# A nanobody against the C-terminal region of Soj

A phenylalanine near the C-terminus of Soj, a chromosome-partitioning ATPase from Bifidobacterium, was the only aromatic residue at the site studied here. It lay on a helix, with loops and strands forming the rest of the surface. All structures and binding outcomes below came from computation, not measurement.

The target sequence was: MNTNTKTVAFVNLKGGVGKTTSAIGTAEALTRLGRTVTVRDADPSGAATLWAHKAESAGRPLPFGVEVVNRFTVAAPAEEEWVLIDTPPLQTDLVEAAVDAADLVLLVTTTGPIDLERMLETIRQINKPSSVLLTQTRYGTRSLRHAEEFLAENGLARCQETIPYKEAMRLASDEGRFPSASGYGLIARELSDAFAA

The starting nanobody was: EVQLVESGGGLVQPGGSLRLSCTTSTSLSVFFGLGWYRQAPGKQRELVASIIGGRRTNYADSMKGRFTISRDNARNTVFLEMNNLTTEDTAVYYCNAGTAGLPSGSEDYWGQGTQVTVSS

Predicted complex (target, then binder):
């Protein structure tokens, strides 16, 4: 059992915000930094597992494992340095187990005002360190500035980097490929720095 | 606004023990990193001990086996138990807390420090 294993749970409030993409993208970026990584697919949609299958079928297997887990296996010991958990929708026993297993919860959300308000209410129920990952952003927009200000005003932690909206990211999930220059390299560095402190 | 307040420093003889406390104005659960650093005169601030993710502890090599970091979430307090102190442990000890990412990604929260002096 590797007692240094770093476990991050990726959580969202609604579908379509890029949670699975963020788990896969972060795993790829950590692997490029020379880390060993496994992704635990706890989402009943199986999106991370499907991604891995498509990548393998295309002759470009992911450089990390993806395994299906349930509430009894989500916290199992890992040989890898990093475990990234792609969680099910909130309000299930499995998401509770995944959050309990994690050292850090990344809350994945877009900049929508209603999404931000609901996210604030949800964070109060999480008894683990958490940080917000803003996705589908567009630089220089009022909505991005508002989201960043909202998080700061409410004392919420967030990743310094955001993940911009890109059509290539949508197509990547369809093809089982991850586009280069995705932004997750900066997220992986932020996570690495946080755990090294 | 987050505030960290250290207490428990003082004068102690070599071989003695001290327990430092750091009380935070907010819940400890919001911080990803909690820790203790120290700075002796003319030296750089150095890590003494940390808790990452609520339970992952790290110690500088010279502190292993002598110092213990712990937390009490109900009291919003981080402790440093220091045993078998030597004169090389004389320093100002600082409590440190940070979030994963901003706001503290570039600037952690720091206490004012508490002086520990080990002398016979």
């Amino acid at each position: 059992m590797n007692t240094n294993t770093k476990t991050v749970a990726f959580v969202n409030l609604k579908g379509g915000v890029g949670k699975t993409t963020s788990a896969i993208g972060t795993a790829e970026a950590l692997t490029r930094l020379g880390r060993t990584v496994t992704v635990r697919d706890a989402d009943p949609s199986g999106a991370a597992t499907l991604w891995a299958h498509k990548a393998e079928s295309a002759g470009r297997p992911l450089p990390f494992g993806v395994e299906v887990v349930n509430r009894f296996t989500v916290a199992a010991p890992a040989e890898e340095e990093w475990v990234l958990i792609d969680t099910p929708p909130l309000q299930t026993d499995l998401v509770e187990a995944a959050v309990d297993a994690a050292d850090l919860v990344l809350l994945v959300t877009t900049t929508g005002p209603i999404d931000l308000e609901r996210m604030l209410e949800t964070i109060r129920q999480i008894n683990k360190p958490s940080s917000v990952l803003l996705t589908q952003t567009r630089y220089g927009t009022r909505s991005l500035r508002h989201a960043e200000e909202f998080l700061a005003e409410n004392g919420l932690a967030r990743c310094q980097e955001t993940i911009p909206y890109k059509e290539a990211m949508r197509l990547a999930s369809d093809e089982g490929r991850f586009p280069s220059a995705s932004g997750y390299g900066l997220i992986a560095r932020e996570l690495s720095d946080a755990f090294a402190a | 606004e987050v505030q960290l307040v250290e207490s428990g420093g003082g004068l102690v003889q070599p071989g003695g023990s001290l327990r430092l406390s750091c009380t935070t104005s907010t819940s400890l659960s919001v911080f990803f990193g909690l820790g203790w650093y120290r700075q002796a005169p003319g030296k750089q601030r150095e890590l003494v001990a940390s808790i990452i993710g609520g339970r992952r502890t790290n110690y500088a090599d010279s502190m292993k086996g002598r110092f213990t970091i712990s937390r009490d979430n109900a009291r919003n307090t981080v402790f440093l138990e220091m045993n078998n102190l030597t004169t090389e442990d004389t320093a100002v000890y600082y409590c440190n807390a940070g979030t994963a990412g901003l706001p503290s990604g570039s600037e952690d929260y720091w206490g004012q420090g508490t002086q520990v002096t080990v002398s016979s």

Numbering ran sequentially along each chain, without an antibody scheme. Every swap was made in the binder, and each candidate was built on the running best and compared with it.

Initially, the binder's F32 (CDR1) rested against target L104, P129, A194 and F195, and its S29 against N127. In CDR2, I52 met target A197 and R56 reached the N-terminal loop. In CDR3, L102 formed a backbone hydrogen bond with target R158.

## The N-terminal loop and the hydrophobic patch

Binding was evaluated for R56N/G98R, which was predicted to help. R56 had hydrogen-bonded to the backbone of target N4 and T5, but near the positive K6. Asparagine only grazed this region, while the new R98 in CDR3 brushed target A194 and A197. Relief of charge repulsion may have contributed, though neither swap was tested alone. Both were kept.

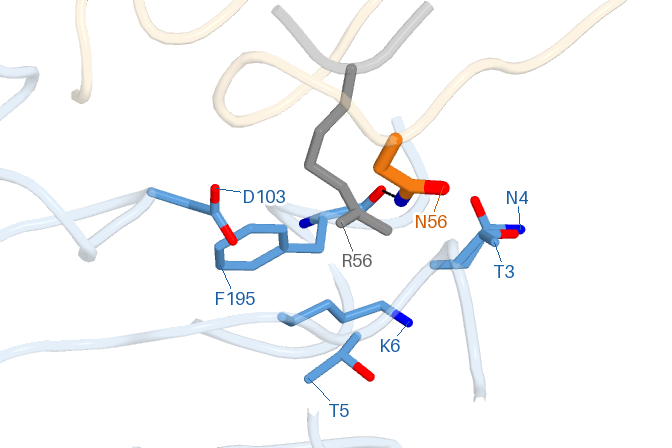
R56N beside target N4, T5 and K6, with the old side chain gray, the new one orange and target residues blue. In every panel, a dashed line is a polar contact in that particular model; the description keeps to bonds found in a majority of the models.

F32L/G53R was modelled to bind more tightly. Leucine retained the hydrophobic contacts with target P129, A194 and F195, giving up L104. In CDR2, R53 lay against target F195, hydrogen-bonded to the T5 backbone and formed a salt bridge with D103. Binder R98 also gained a bond to the target's A194 backbone. Better anchoring around the patch plausibly helped, and this candidate became the running best.

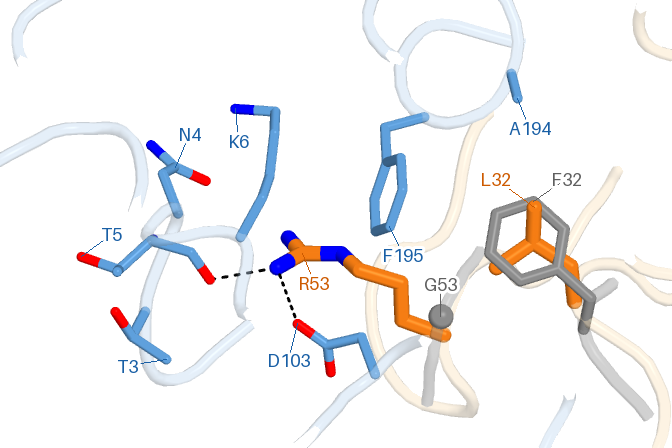
F32L/G53R with target T5, D103, A194 and F195.

## CDR3 and the neighbouring loops

The I52V/A100Y/P103N variant was expected to bind far less tightly. Binder A100 had nestled against target P129 and S130, its backbone bonded to S131. Tyrosine reached instead toward target L104, C159, E190 and L191, and the nanobody moved. V52 scarcely reached target A197, and N103 lost the proline's contacts with Q160 and E190. Despite its broad contacts, the ring may have displaced CDR3.

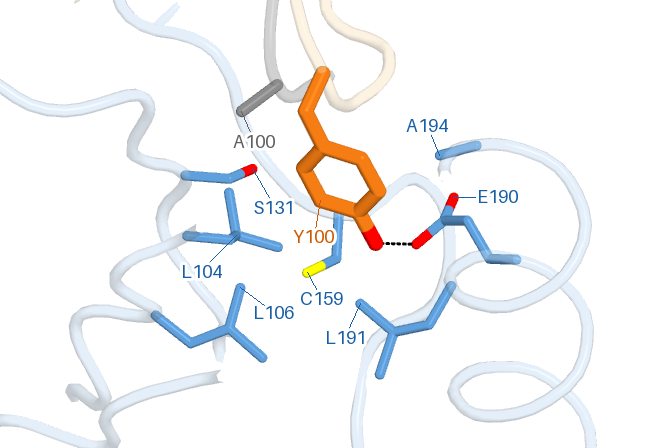
A100Y among target L104, S131, C159, E190 and L191.

On the predictions, I52F/R55P/L102H was a large loss for binding. P55 gave up the arginine's salt bridge to target D103 and bond to the T5 backbone. H102 kept the backbone pairing with target R158, but lost that with Q160 and the leucine's fit against C159, E190 and L191. F52 traded target A197 for F195 as the binder repositioned. Polar and hydrophobic anchors thus seemed to weaken together.

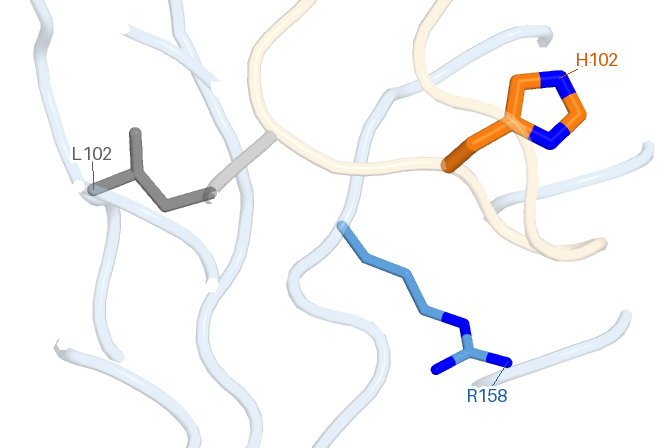
L102H beside target R158, with the old binder laid onto the new pose.

With V30R/A100P, the computed verdict was severe impairment. In CDR1, R30 exchanged the valine's contact with target N127 for a bond to the I123 backbone. P100 met target L104 but lost the bond to S131, consistent with proline having no amide hydrogen to donate. Binder L102 also lost its pairing with target Q160.

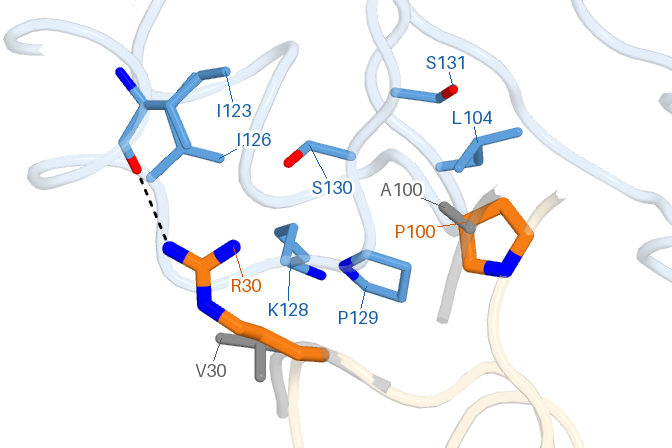
V30R/A100P with target L104, I123, P129 and S131.

When A100P/G105S was evaluated, predicted binding suffered greatly. Position 105 made no lasting contact as either glycine or serine. P100 lay against target L104, P129 and S131, yet the S131 hydrogen bond and the binder's L102 pairing with Q160 again disappeared.

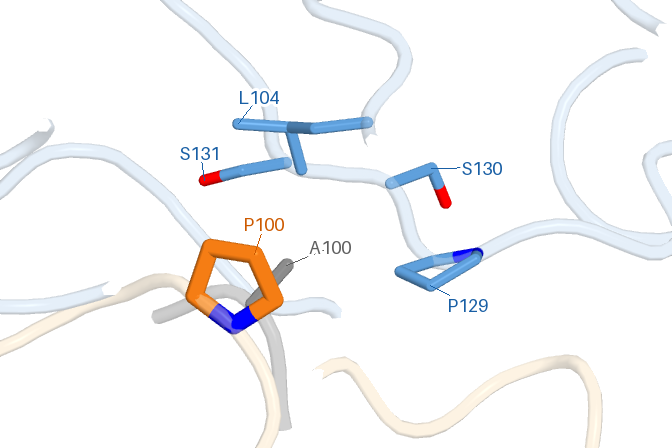
A100P beside target L104, P129, S130 and S131.

G33A/A100P bound far more loosely in the model. Position 33 stayed clear of the target, and P100 preserved the alanine's contacts with target P129 and S130. The S131 bond was nevertheless missing, as was the binder's L102 pairing with R158. Proline was never tested alone, but the recurring pattern suggested that it disrupted CDR3's backbone bonding.

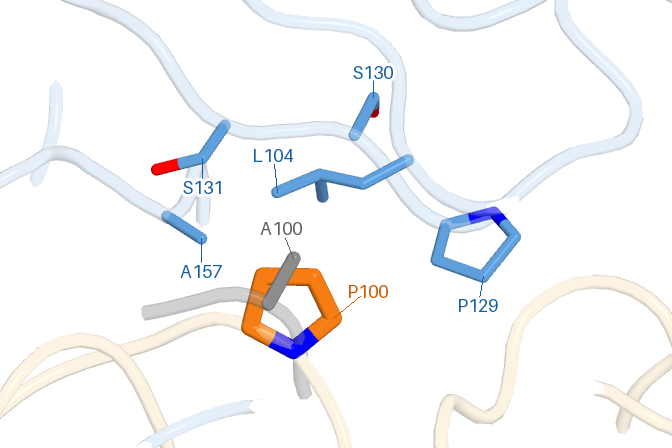
A100P with target P129, S130, S131 and A157.

## The rim of the site

By prediction, V30T/L32I/S106R would bind much less tightly than the running best. T30 left target N127, and R106 only skimmed D193 and A196, where serine had brushed Q160. I32 met the same target residues as leucine, but binder A100 lost P129 and S130. The branching of isoleucine near the backbone may have unsettled the adjacent loop.

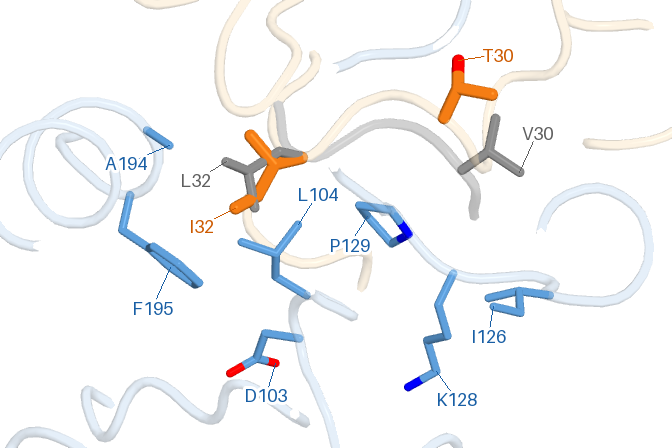
V30T/L32I near target P129, A194 and F195.

S50R/G101S/E107K amounted to a large predicted loss. R50 came marginally within reach of target A196 and A197, S101 settled against A157, and K107 lost the glutamate's faint contacts with L156 and A157. Meanwhile, binder I52 left target A197 and L102 left L191. The small gains apparently did not offset poorer hydrophobic seating.

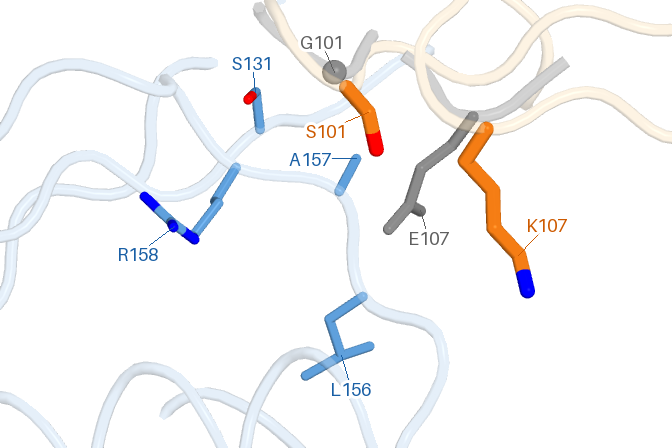
G101S/E107K near target S131, L156, A157 and R158.

Introducing R55L/S104A sharply impaired modelled binding. Leucine could reproduce neither the arginine's salt bridge with target D103 nor its bond to T5, and binder A104 lost the serine's contact with target A194. Removing the charged anchor was a plausible cause, though not an isolated one.

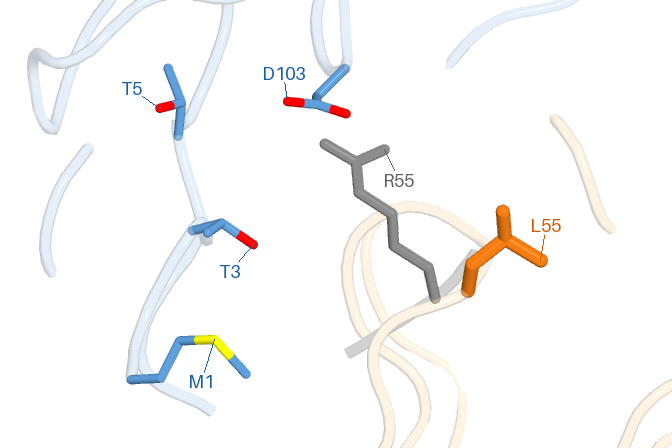
R55L beside target T3, T5 and D103.

## Between the aspartate and the opposite loop

Evaluation of R53Q/L102R indicated that it would hurt binding. Q53 touched target D103 and P129 without the arginine's salt bridge or T5 bond. R102 retained the backbone pairing with target R158 but, like histidine earlier, lost Q160, C159, E190 and L191, and the binder shifted. That recess appeared to suit leucine better than a polar side chain.

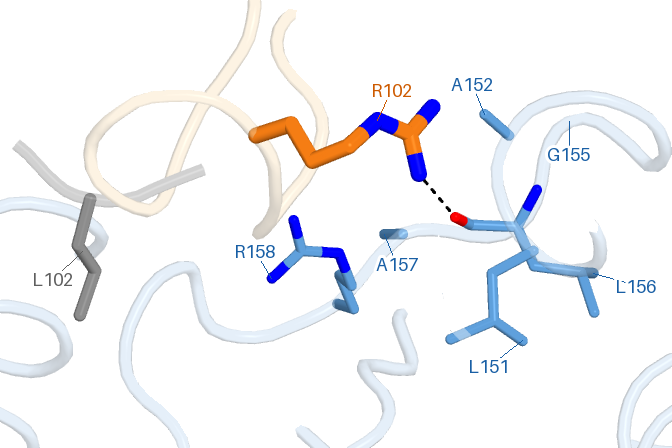
L102R near target L156, A157 and R158, with the old binder laid onto the new pose.

R55T/R98T/S104P was computed to bind far more loosely. It replaced the arginines bonded to target T5, D103 and A194, along with the serine resting on A194. No reliable arrangement of the complex emerged, so new contacts could not be assigned.

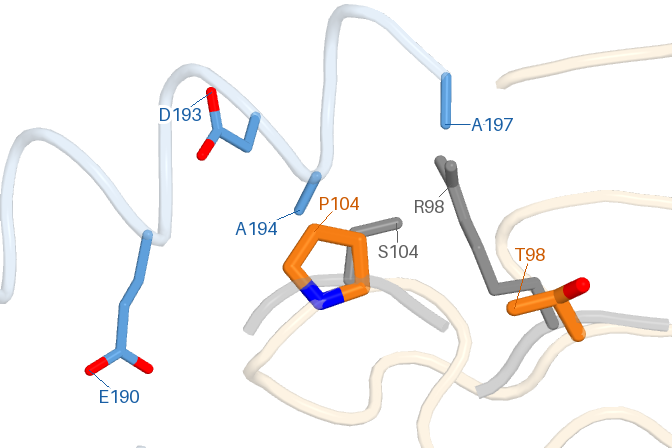
R98T/S104P with target E190, D193, A194 and A197.

The R53P/N56S/T57P variant was expected to hold the target far less tightly. P53 exchanged the arginine's contacts with target T5, D103 and F195 for P129, while S56 and P57 made no persistent contact. The nanobody moved, and binder S27, S29 and V30 lost contacts with target N127. The prolines may have distorted CDR2.

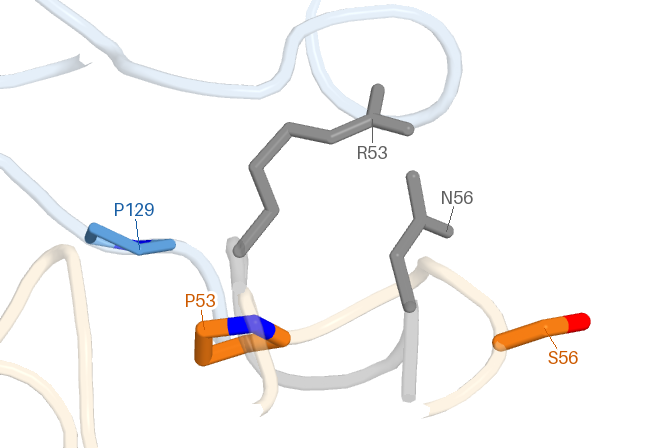
R53P/N56S near target P129, with the old binder laid onto the new pose.

L32I/N56Q proved a large loss in predicted binding. I32 again matched the leucine's partners, and Q56 lost only a slight touch on target N4. Yet the binder reoriented, losing CDR1 contacts with target N127 and bringing its R53 and R55 near target K6 and K128, respectively. The swapped residues' own contacts did not explain this.

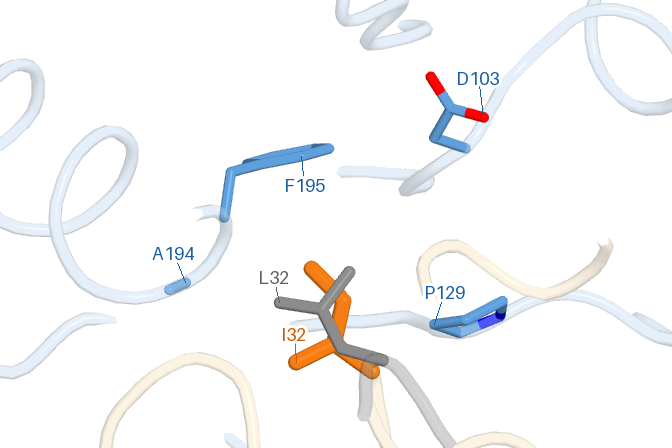
L32I against target P129, A194 and F195.

For R53A/P103G/G105S, the computed verdict was improvement. A53 still touched target D103, without a salt bridge. Binder G103 only brushed the proline's former partners, Q160 and E190, while S105 gained contact with target R158. Binder S104 left target A194 and hydrogen-bonded to Q160 through backbone and side chain. Glycine's flexibility may have allowed this rearrangement, although no swap could be credited alone. All three were kept.

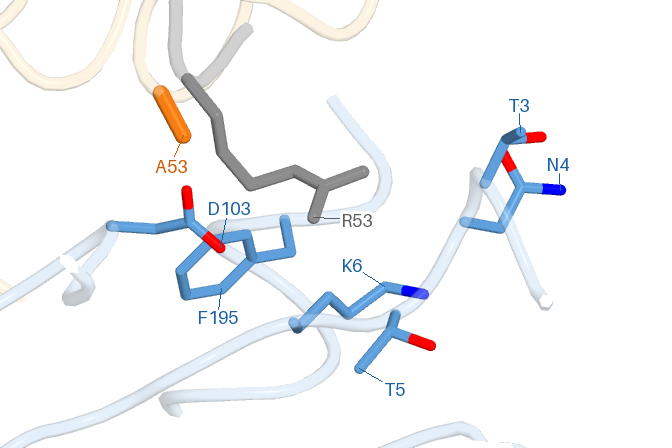
R53A beside target T5, K6, D103 and F195.

## The complete interface

The best design overall carried F32L/G53A/R56N/G98R/P103G/G105S. It was predicted to bind far better than the starting nanobody, with a confidently modelled interface.

Its sequence was: EVQLVESGGGLVQPGGSLRLSCTTSTSLSVFLGLGWYRQAPGKQRELVASIIAGRNTNYADSMKGRFTISRDNARNTVFLEMNNLTTEDTAVYYCNARTAGLGSSSEDYWGQGTQVTVSS

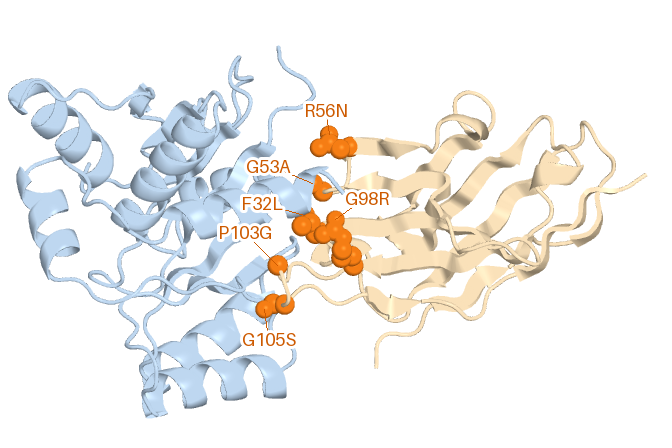
The whole final complex, with the target pale blue, the binder pale orange and side chains differing from the start as orange spheres.

The predictions favored a binder with hydrophobic L32 and I52 around target P129, A194, F195 and A197, and small polar S27 and S29 bonding to N127. They favored arginine at binder position 55 for target D103 and T5, and at 98 for the A194 backbone. A second salt bridge to D103 was dispensable, since alanine served at position 53.

In CDR3, they favored a small A100 with its backbone free to bond to target S131, and L102 pairing with R158 and Q160 while resting against C159, E190 and L191. Glycine at 103 and serines at 104 and 105 completed that loop's fit.

With the caveat that swaps always came in groups, the predictions argued against proline or tyrosine at binder position 100, histidine or arginine at 102, isoleucine at 32, prolines in CDR2, and removal of R55.